Design review of a minibinder against an archaeal DUF192 domain-containing protein

This site on an archaeal DUF192 domain-containing protein poses a mixed chemical problem. A strand offers backbone hydrogen bonds, nearby loops expose aromatic and aliphatic side chains, and arginines add positive charge. A binder has to cover the nonpolar groups without depriving the polar ones of partners. All structures and changes in binding described here are predictions, not measurements.

Target sequence: MALNNFTYTDERNKKRAIKVKRVSVFSTGLMFKRNSSPLLFDMGEYRTFSIHSLFCPRFKALWLDTEKKVVKIIDVKPWKLNLRGEGRYLLEIPLK

Starting binder, 89 residues: ALIFFDDGNKEKNKRILIIILRDGIKRYKKILKKAKDDEKVKKAARRLLFMAERALEAVENNNFEDDDYFDGDDDDLDLILRYLEEEDA

Folding the sequences together gives this model.
């Protein structure tokens, strides 16, 4: 539950640092949460997967490859059912 | 958000979505019963309930790609979550 420093390479090839809460891939993530810290999911390997935004505030979703480089970004609106991407890591950053 | 792996069982993923949607609908209906005097909370809960029921219908009909049905206000979710936090205090 403690925040961890996480460094990644953004879509413009710049290094970024962010404090995240590491969560299980089985976590409900941002569902039913206010004022959450950014969440980091580690799939353990590069995989294709989908997310939803049911019961979530708006958030920015970043799919990251094994080298922690962004491969996909979505500004996620609430009530989305199937947002597909691939990566090893998923970073969810609440907007607002 | 829950993570659904593409190499997983699609019917299992659908059932999980239905379960969480039904749970959320139940929560919003409970708020409508308990928030008698707070019309702002009731109005927000009604809008969120409408969206959740539409999402459930979409999932039941295997319609996972159409997202134009949401037109809700982010303030509704924040208000409801704040209400729930005060209830649990």
């Amino acid at each position: 539950m403690a925040l961890n420093n996480f460094t990644y390479t953004d879509e413009r090839n710049k290094k970024r640092a962010i404090k995240v809460k590491r969560v299980s891939v089985f976590s409900t993530g941002l569902m039913f949460k206010r004022n959450s810290s950014p969440l980091l999911f580690d799939m353990g390997e590069y995989r294709t997967f989908s997310i939803h935004s049911l019961f979530c505030p708006r958030f920015k979703a970043l799919w990251l490859d094994t080298e922690k480089k962004v491969v996909k970004i979505i500004d996620v609106k609430p009530w989305k059912l199937n947002l597909r991407g691939e990566g090893r890591y998923l970073l969810e950053i609440p907007l607002k | 958000a829950l993570i659904f792996f593409d190499d997983g069982n699609k019917e299992k993923n659908k059932r999980i979505l239905i379960i969480i949607l039904r749970d959320g609908i139940k929560r919003y209906k409970k708020i409508l019963k308990k928030a008698k005097d707070d019309e702002k909370v009731k109005k927000a809960a009604r809008r969120l309930l409408f969206m959740a029921e539409r999402a459930l219908e979409a999932v039941e009909n295997n319609n996972f790609e159409d997202d134009d049905y949401f037109d809700g206000d982010d303030d509704d979710l924040d208000l409801i979550l704040r209400y729930l936090e005060e209830e649990d205090a």

The binder's first six residues run along target Thr48, Ser50 and His52, making backbone hydrogen bonds. Helix 1 meets target His52, Leu54 and Phe55, helix 2 lies against Phe55 and Trp79, and helix 3 reaches Arg34. Each candidate is made from, and compared with, the best design so far, called the template.

1. Leu17→Tyr, in binder helix 1, gives a predicted gain. Leucine touches only target His52, whereas tyrosine also reaches Leu54 and Leu81 and hydrogen-bonds to the backbone of Asn82. A ring with a polar tip plausibly suits this patch because it covers nonpolar side chains while satisfying a backbone group. This candidate becomes the template.

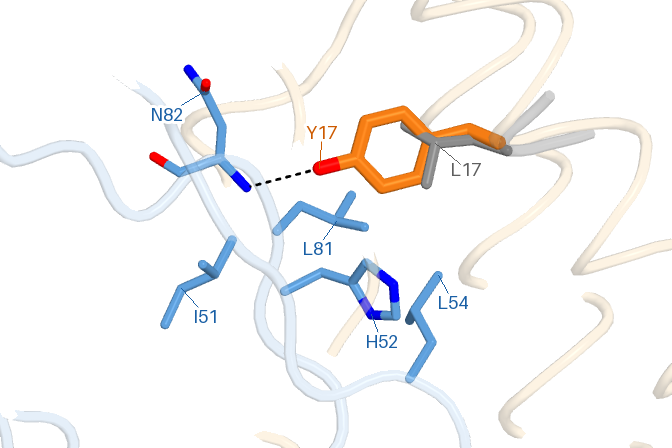
Leu17→Tyr, with the old side chain gray, the new one orange, and target Ile51, His52, Leu54, Leu81 and Asn82 blue. Throughout, dashed lines are the polar contacts of just the one model drawn; the text counts only contacts that most of the models share.

2. Asn63→Tyr in a binder loop and Asp75→Glu in helix 3 are together predicted to be neutral. Asn63 only grazes target Leu81, and tyrosine finds no lasting partner, nor does either acid at position 75. Both positions appear peripheral to the interface. The template stays.

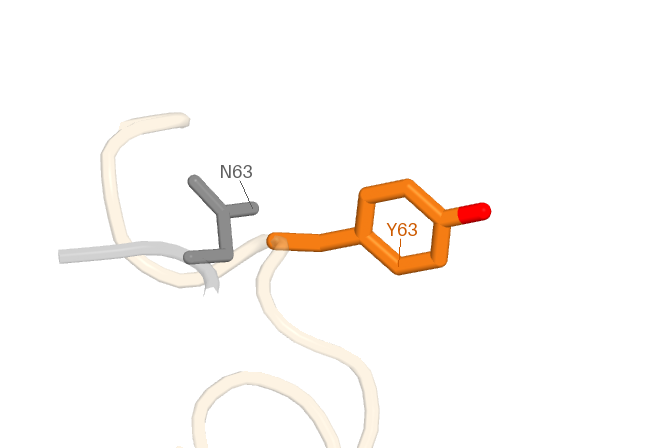
Asn63→Tyr, with no target residue close enough to be drawn.

3. With the loop mutations Leu2→Tyr and Phe70→Asn, the candidate scores level with the template and is set aside. Position 2 loses contact with target Thr28 but keeps its backbone hydrogen bond to His52. Asn70 gives up the phenylalanine's contact with target Trp79 and merely brushes Lys77 and Lys80. Neither original side chain seems essential.

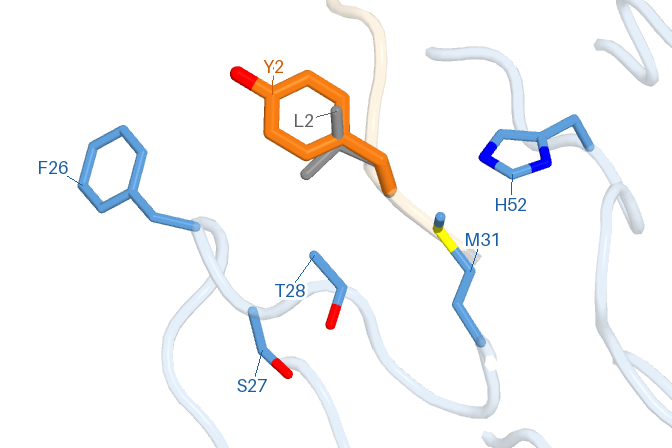
Leu2→Tyr beside target Phe26, Ser27, Thr28, Met31 and His52.

4. Leu2→Ser alone makes no appreciable difference to the prediction. Serine loses target Thr28, keeps the backbone bond to His52 and adds further hydrogen bonding and packing with that histidine. Since large and small residues fare alike, position 2 probably contributes mainly through its backbone. Leucine is retained.

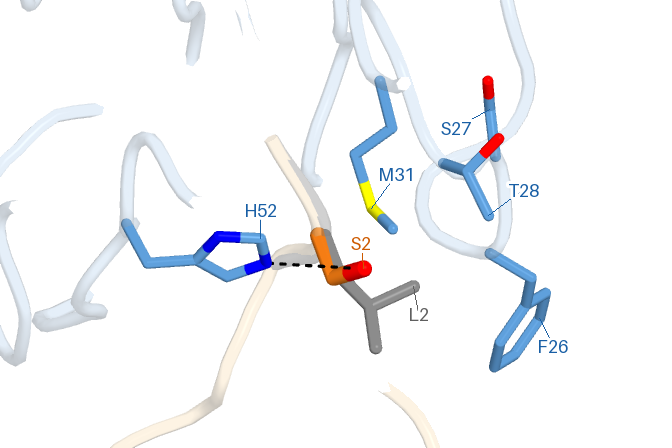
Leu2→Ser beside target Phe26, Ser27, Thr28, Met31 and His52.

5. The pair Met51→Val, in helix 2, and Ala89→Gln, at the C-terminus, comes out ahead in the prediction. Valine rests against target Trp79 as methionine does, and position 89 has no stable contact in either form. Elsewhere, binder Ile20 shifts from target His52 to Phe55, and helix 3 gains contacts with target Pro57 and Pro78. The shorter side chain may let the helices settle differently, but neither mutation is isolated. Both enter the template, joining Tyr17.

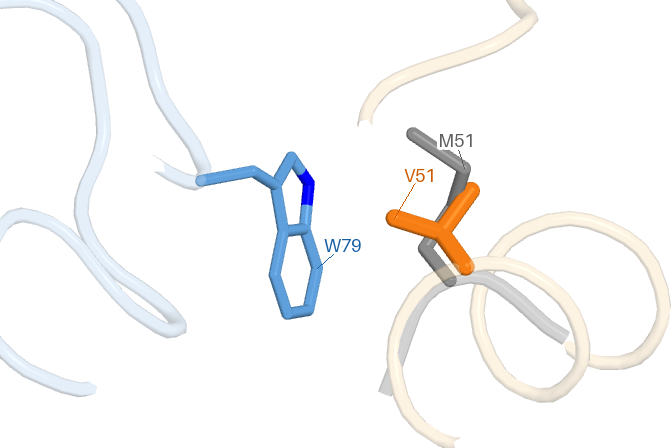
Met51→Val next to target Trp79.

6. Combining Phe5→Pro with Tyr17→Leu brings a predicted loss. Phe5 lies against target Val25, Met43, Arg47 and Phe49, a surface that proline hardly reaches. Leu17 keeps target His52 but loses Leu54, Leu81 and the bond to Asn82. Candidate 1 suggests that this reversal accounts for some of the loss, leaving proline's share unknown. Neither mutation is kept.

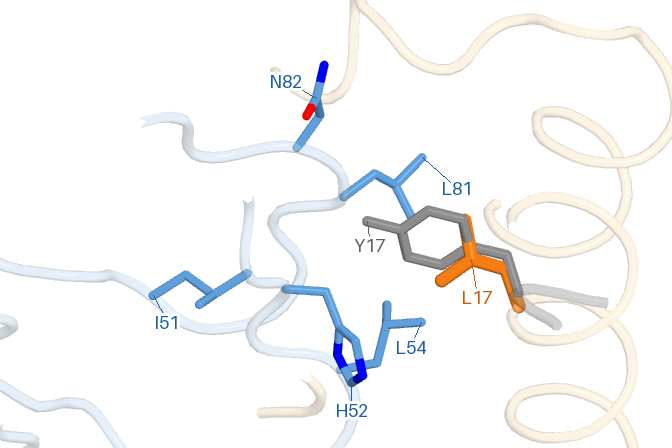
Tyr17→Leu among target Ile51, His52, Leu54, Leu81 and Asn82.

7. Tyr17→Trp is disfavored by the calculation. Tryptophan touches target Leu81 and Asn82 and hydrogen-bonds to the backbone of Leu81, but gives up His52, Leu54 and the backbone bond to Asn82. An aromatic hydrogen-bond donor is apparently not enough, and tyrosine's shape may be what lets it span the patch. Tyr17 stays.

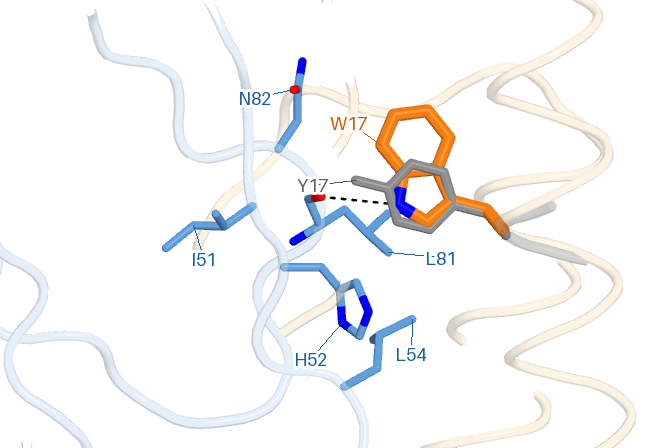
Tyr17→Trp among target Ile51, His52, Leu54, Leu81 and Asn82.

8. Phe70→Leu is predicted to be neutral. The ring's contact with target Trp79 gives way to glancing contacts with Pro78, Trp79 and Leu81. As in candidate 3, an aromatic residue seems dispensable at this loop position. The template is unchanged.

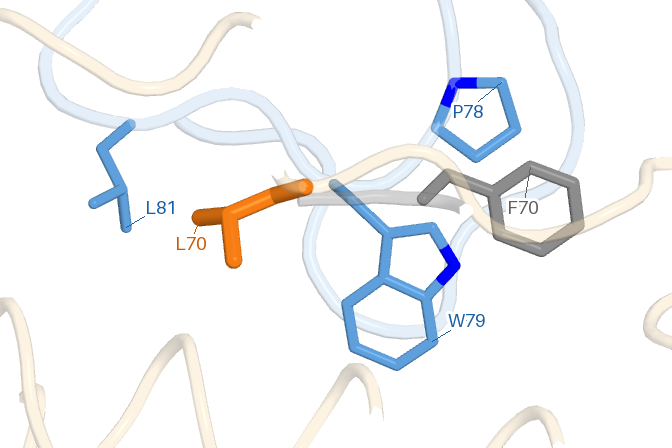
Phe70→Leu near target Pro78, Trp79 and Leu81.

9. Asp66→Ser in a loop and Leu77→Lys in helix 3 produce a large predicted loss and are dropped. Ser66 just reaches target Lys80, where aspartate has no regular partner, and Lys77 touches target Pro78 as leucine does. These contacts do not explain the size of the loss. Placing a charge in a nonpolar setting could be costly, but the two mutations are not separated.

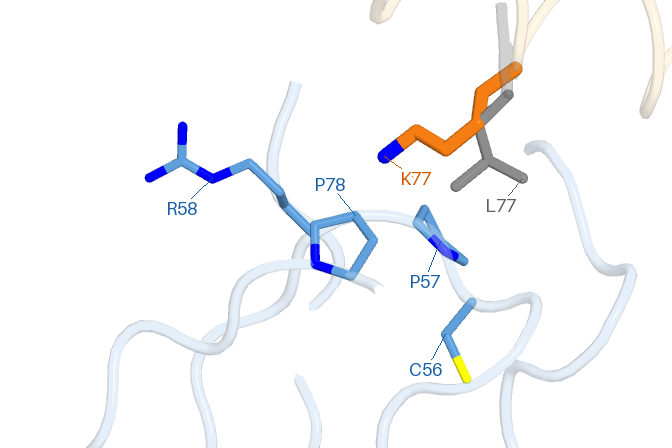
Leu77→Lys with target Cys56, Pro57, Arg58 and Pro78.

10. Tyr17→Gln scores far below the template. Glutamine hydrogen-bonds to the backbone of target Leu81 instead of Asn82, and loses the ring's packing against His52, Leu54 and Leu81. The likely lesson is that a hydrogen bond here cannot replace nonpolar coverage. Tyrosine is retained.

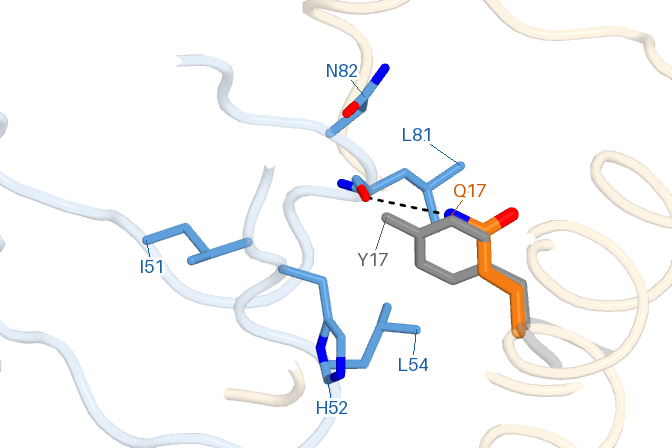
Tyr17→Gln among target Ile51, His52, Leu54, Leu81 and Asn82.

11. Ala1→Pro at the N-terminus, with Ala52→Glu in helix 2, is strongly disfavored by the calculation. Proline adds contacts with target Gly29, Cys56 and Glu92 but loses the backbone hydrogen bond to Thr28. Glu52 takes alanine's place against target Phe55 and Trp79, which offer its carboxylate no countercharge. Either change could be responsible, and neither is carried forward.

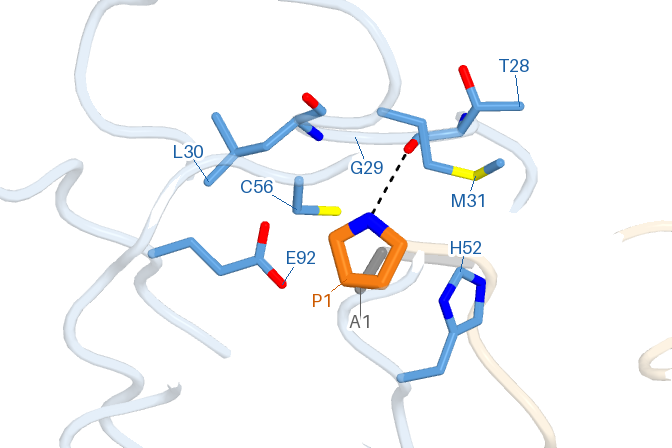
Ala1→Pro with target Thr28, Gly29, Leu30, Met31, His52, Cys56 and Glu92.

12. The candidate carrying Leu48→Arg in helix 2 and Asp78→Ser in helix 3 comes out far behind in the prediction. Serine gives up the aspartate's salt bridge with target Arg34, while position 48 only skims target Trp79 before and after. The missing charge pair is a plausible cause, though arginine might also disturb the binder's own packing. The template stands.

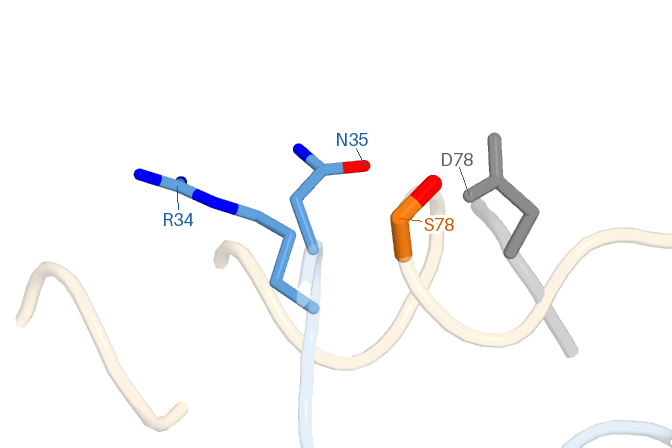
Asp78→Ser near target Arg34 and Asn35, with the old binder laid onto the new pose.

13. Asp6→Trp leaves predicted binding about the same. Aspartate makes a backbone hydrogen bond with target Thr48 and a salt bridge with Arg84. Tryptophan loses both, but hydrogen-bonds to target Ser50 and lies against Asn82 and Arg84. The new interactions may roughly repay the old ones. Asp6 is kept.

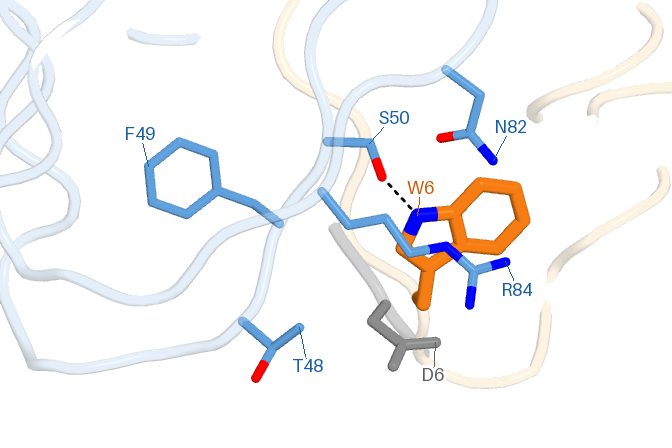
Asp6→Trp with target Thr48, Phe49, Ser50, Asn82 and Arg84.

14. Ala52→Gln is predicted to be strongly deleterious and is discarded. Alanine touches both target Phe55 and Trp79, but glutamine keeps only Trp79. Binder Leu21 also loses target Phe55, and binder Val51 loses target Trp79. Because glutamine is uncharged, the result points to bulk or polarity in a tight space, which could also apply to the glutamate of candidate 11.

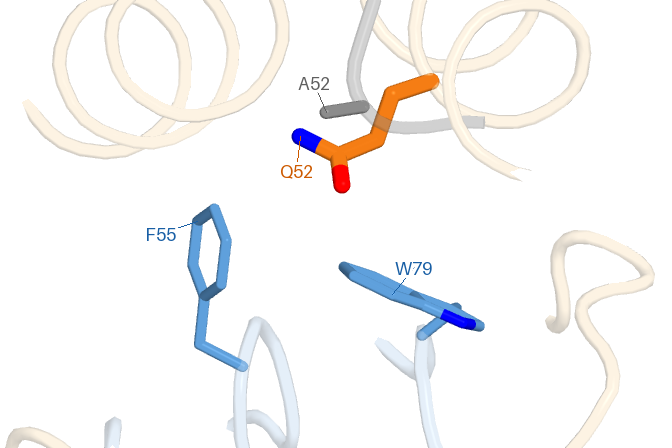
Ala52→Gln beside target Phe55 and Trp79.

15. Ala1→Ser, paired with Leu81→Arg in binder helix 3, scores below the template. Serine keeps the backbone bond to target Thr28 and adds a hydrogen bond to the His52 backbone. Arginine retains the leucine's contacts with target Phe32, Arg34 and Pro57 and bonds to the Lys33 backbone. These added contacts do not explain a loss. Repulsion from target Arg34 is possible but is not tested separately. Both mutations are dropped.

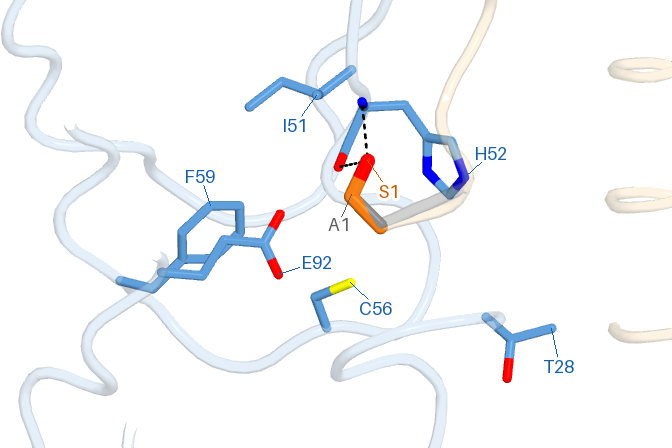
Ala1→Ser with target Thr28, Ile51, His52, Cys56, Phe59 and Glu92.

16. For Leu2→His with Phe5→Tyr, the calculation shows no clear preference. Histidine loses the backbone bond to target His52 and makes only faint contacts. Tyr5 keeps target Arg47 and Phe49 but not Val25 or Met43. The N-terminal segment seems to tolerate some loosening, at least with a ring still at position 5. The template does not change.

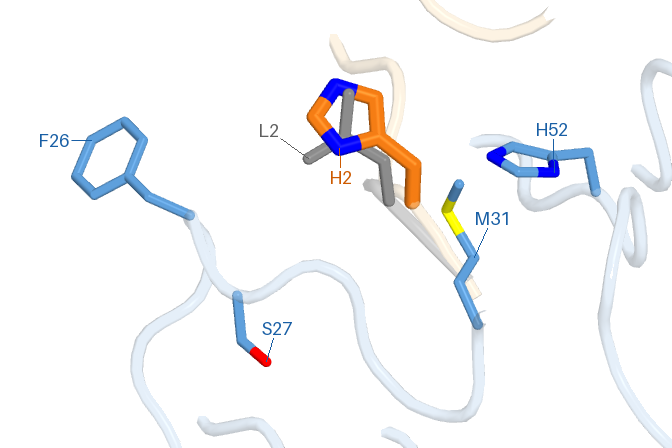
Leu2→His near target Phe26, Ser27, Met31 and His52.

17. Asp68→Glu, in a binder loop, is neutral in the prediction. Neither residue holds a contact with the target and the charge is conserved, so the interface presumably changes little. Aspartate remains.

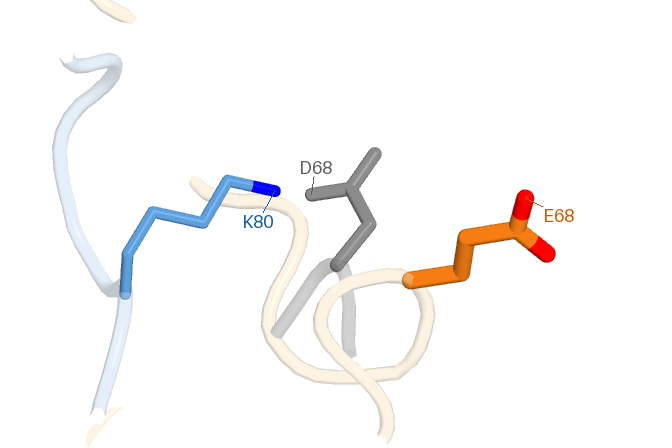
Asp68→Glu near target Lys80.

18. Asp6→Tyr, together with Leu84→Trp in helix 3, yields a predicted loss. Tyr6 gives up the bonds to target Thr48 and Arg84 without the replacements that tryptophan finds in candidate 13. Trp84 makes fuller contact with target Phe32 than leucine does, while binder Ala1 loses its backbone bond to target Thr28. A less secure N-terminal segment may be the cause, though an effect of Trp84 cannot be excluded. Neither mutation is adopted.

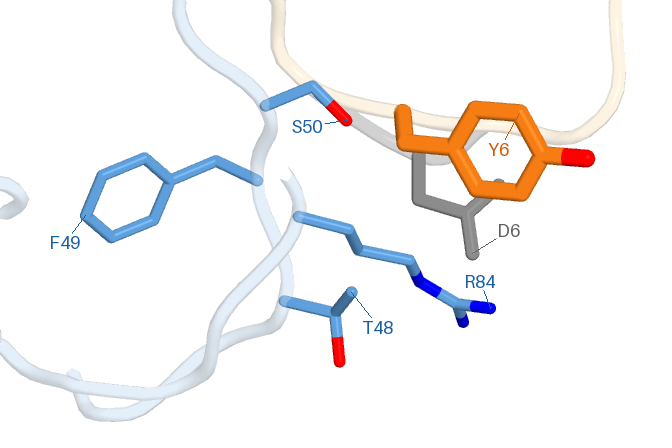
Asp6→Tyr with target Thr48, Phe49, Ser50 and Arg84.

The best design overall is candidate 5, which carries Leu17→Tyr, Met51→Val and Ala89→Gln. It comes out far ahead of the starting binder in the prediction, and its interface is modelled with confidence.

Final sequence: ALIFFDDGNKEKNKRIYIIILRDGIKRYKKILKKAKDDEKVKKAARRLLFVAERALEAVENNNFEDDDYFDGDDDDLDLILRYLEEEDQ

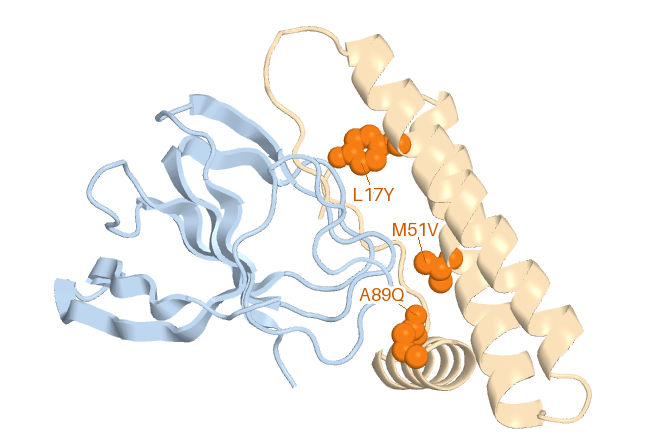
The whole final complex, with the target pale blue, the binder pale orange and the side chains that differ from the start as orange spheres.

The predictions favor tyrosine at binder position 17, where it spans target His52, Leu54 and Leu81 and bonds to the Asn82 backbone; leucine, tryptophan and especially glutamine fall behind. They also favor a small nonpolar residue at position 52, where alanine fits against target Phe55 and Trp79. Neighboring Val51 is worth keeping, although its predicted benefit is seen only together with Gln89.

In the favored model, the binder's N-terminal backbone pairs with target Thr28, Thr48 and Ser50, while binder Ile3 and Phe5 cover the nonpolar surface around target Met43 and Phe49. Position 6 accepts aspartate or tryptophan, each of which finds partners. On the less direct evidence of paired mutations, helix 3 does best with leucines at 77 and 81 and with Asp78 facing target Arg34. Binder positions 2, 63, 68, 70 and 75 tolerate the substitutions tried, without predicted gain. The calculations argue most clearly against replacing Tyr17 or putting a long polar side chain at 52, and more tentatively against proline at 1 or 5, removing the acid at 78, or adding positive charge at 48, 77 or 81.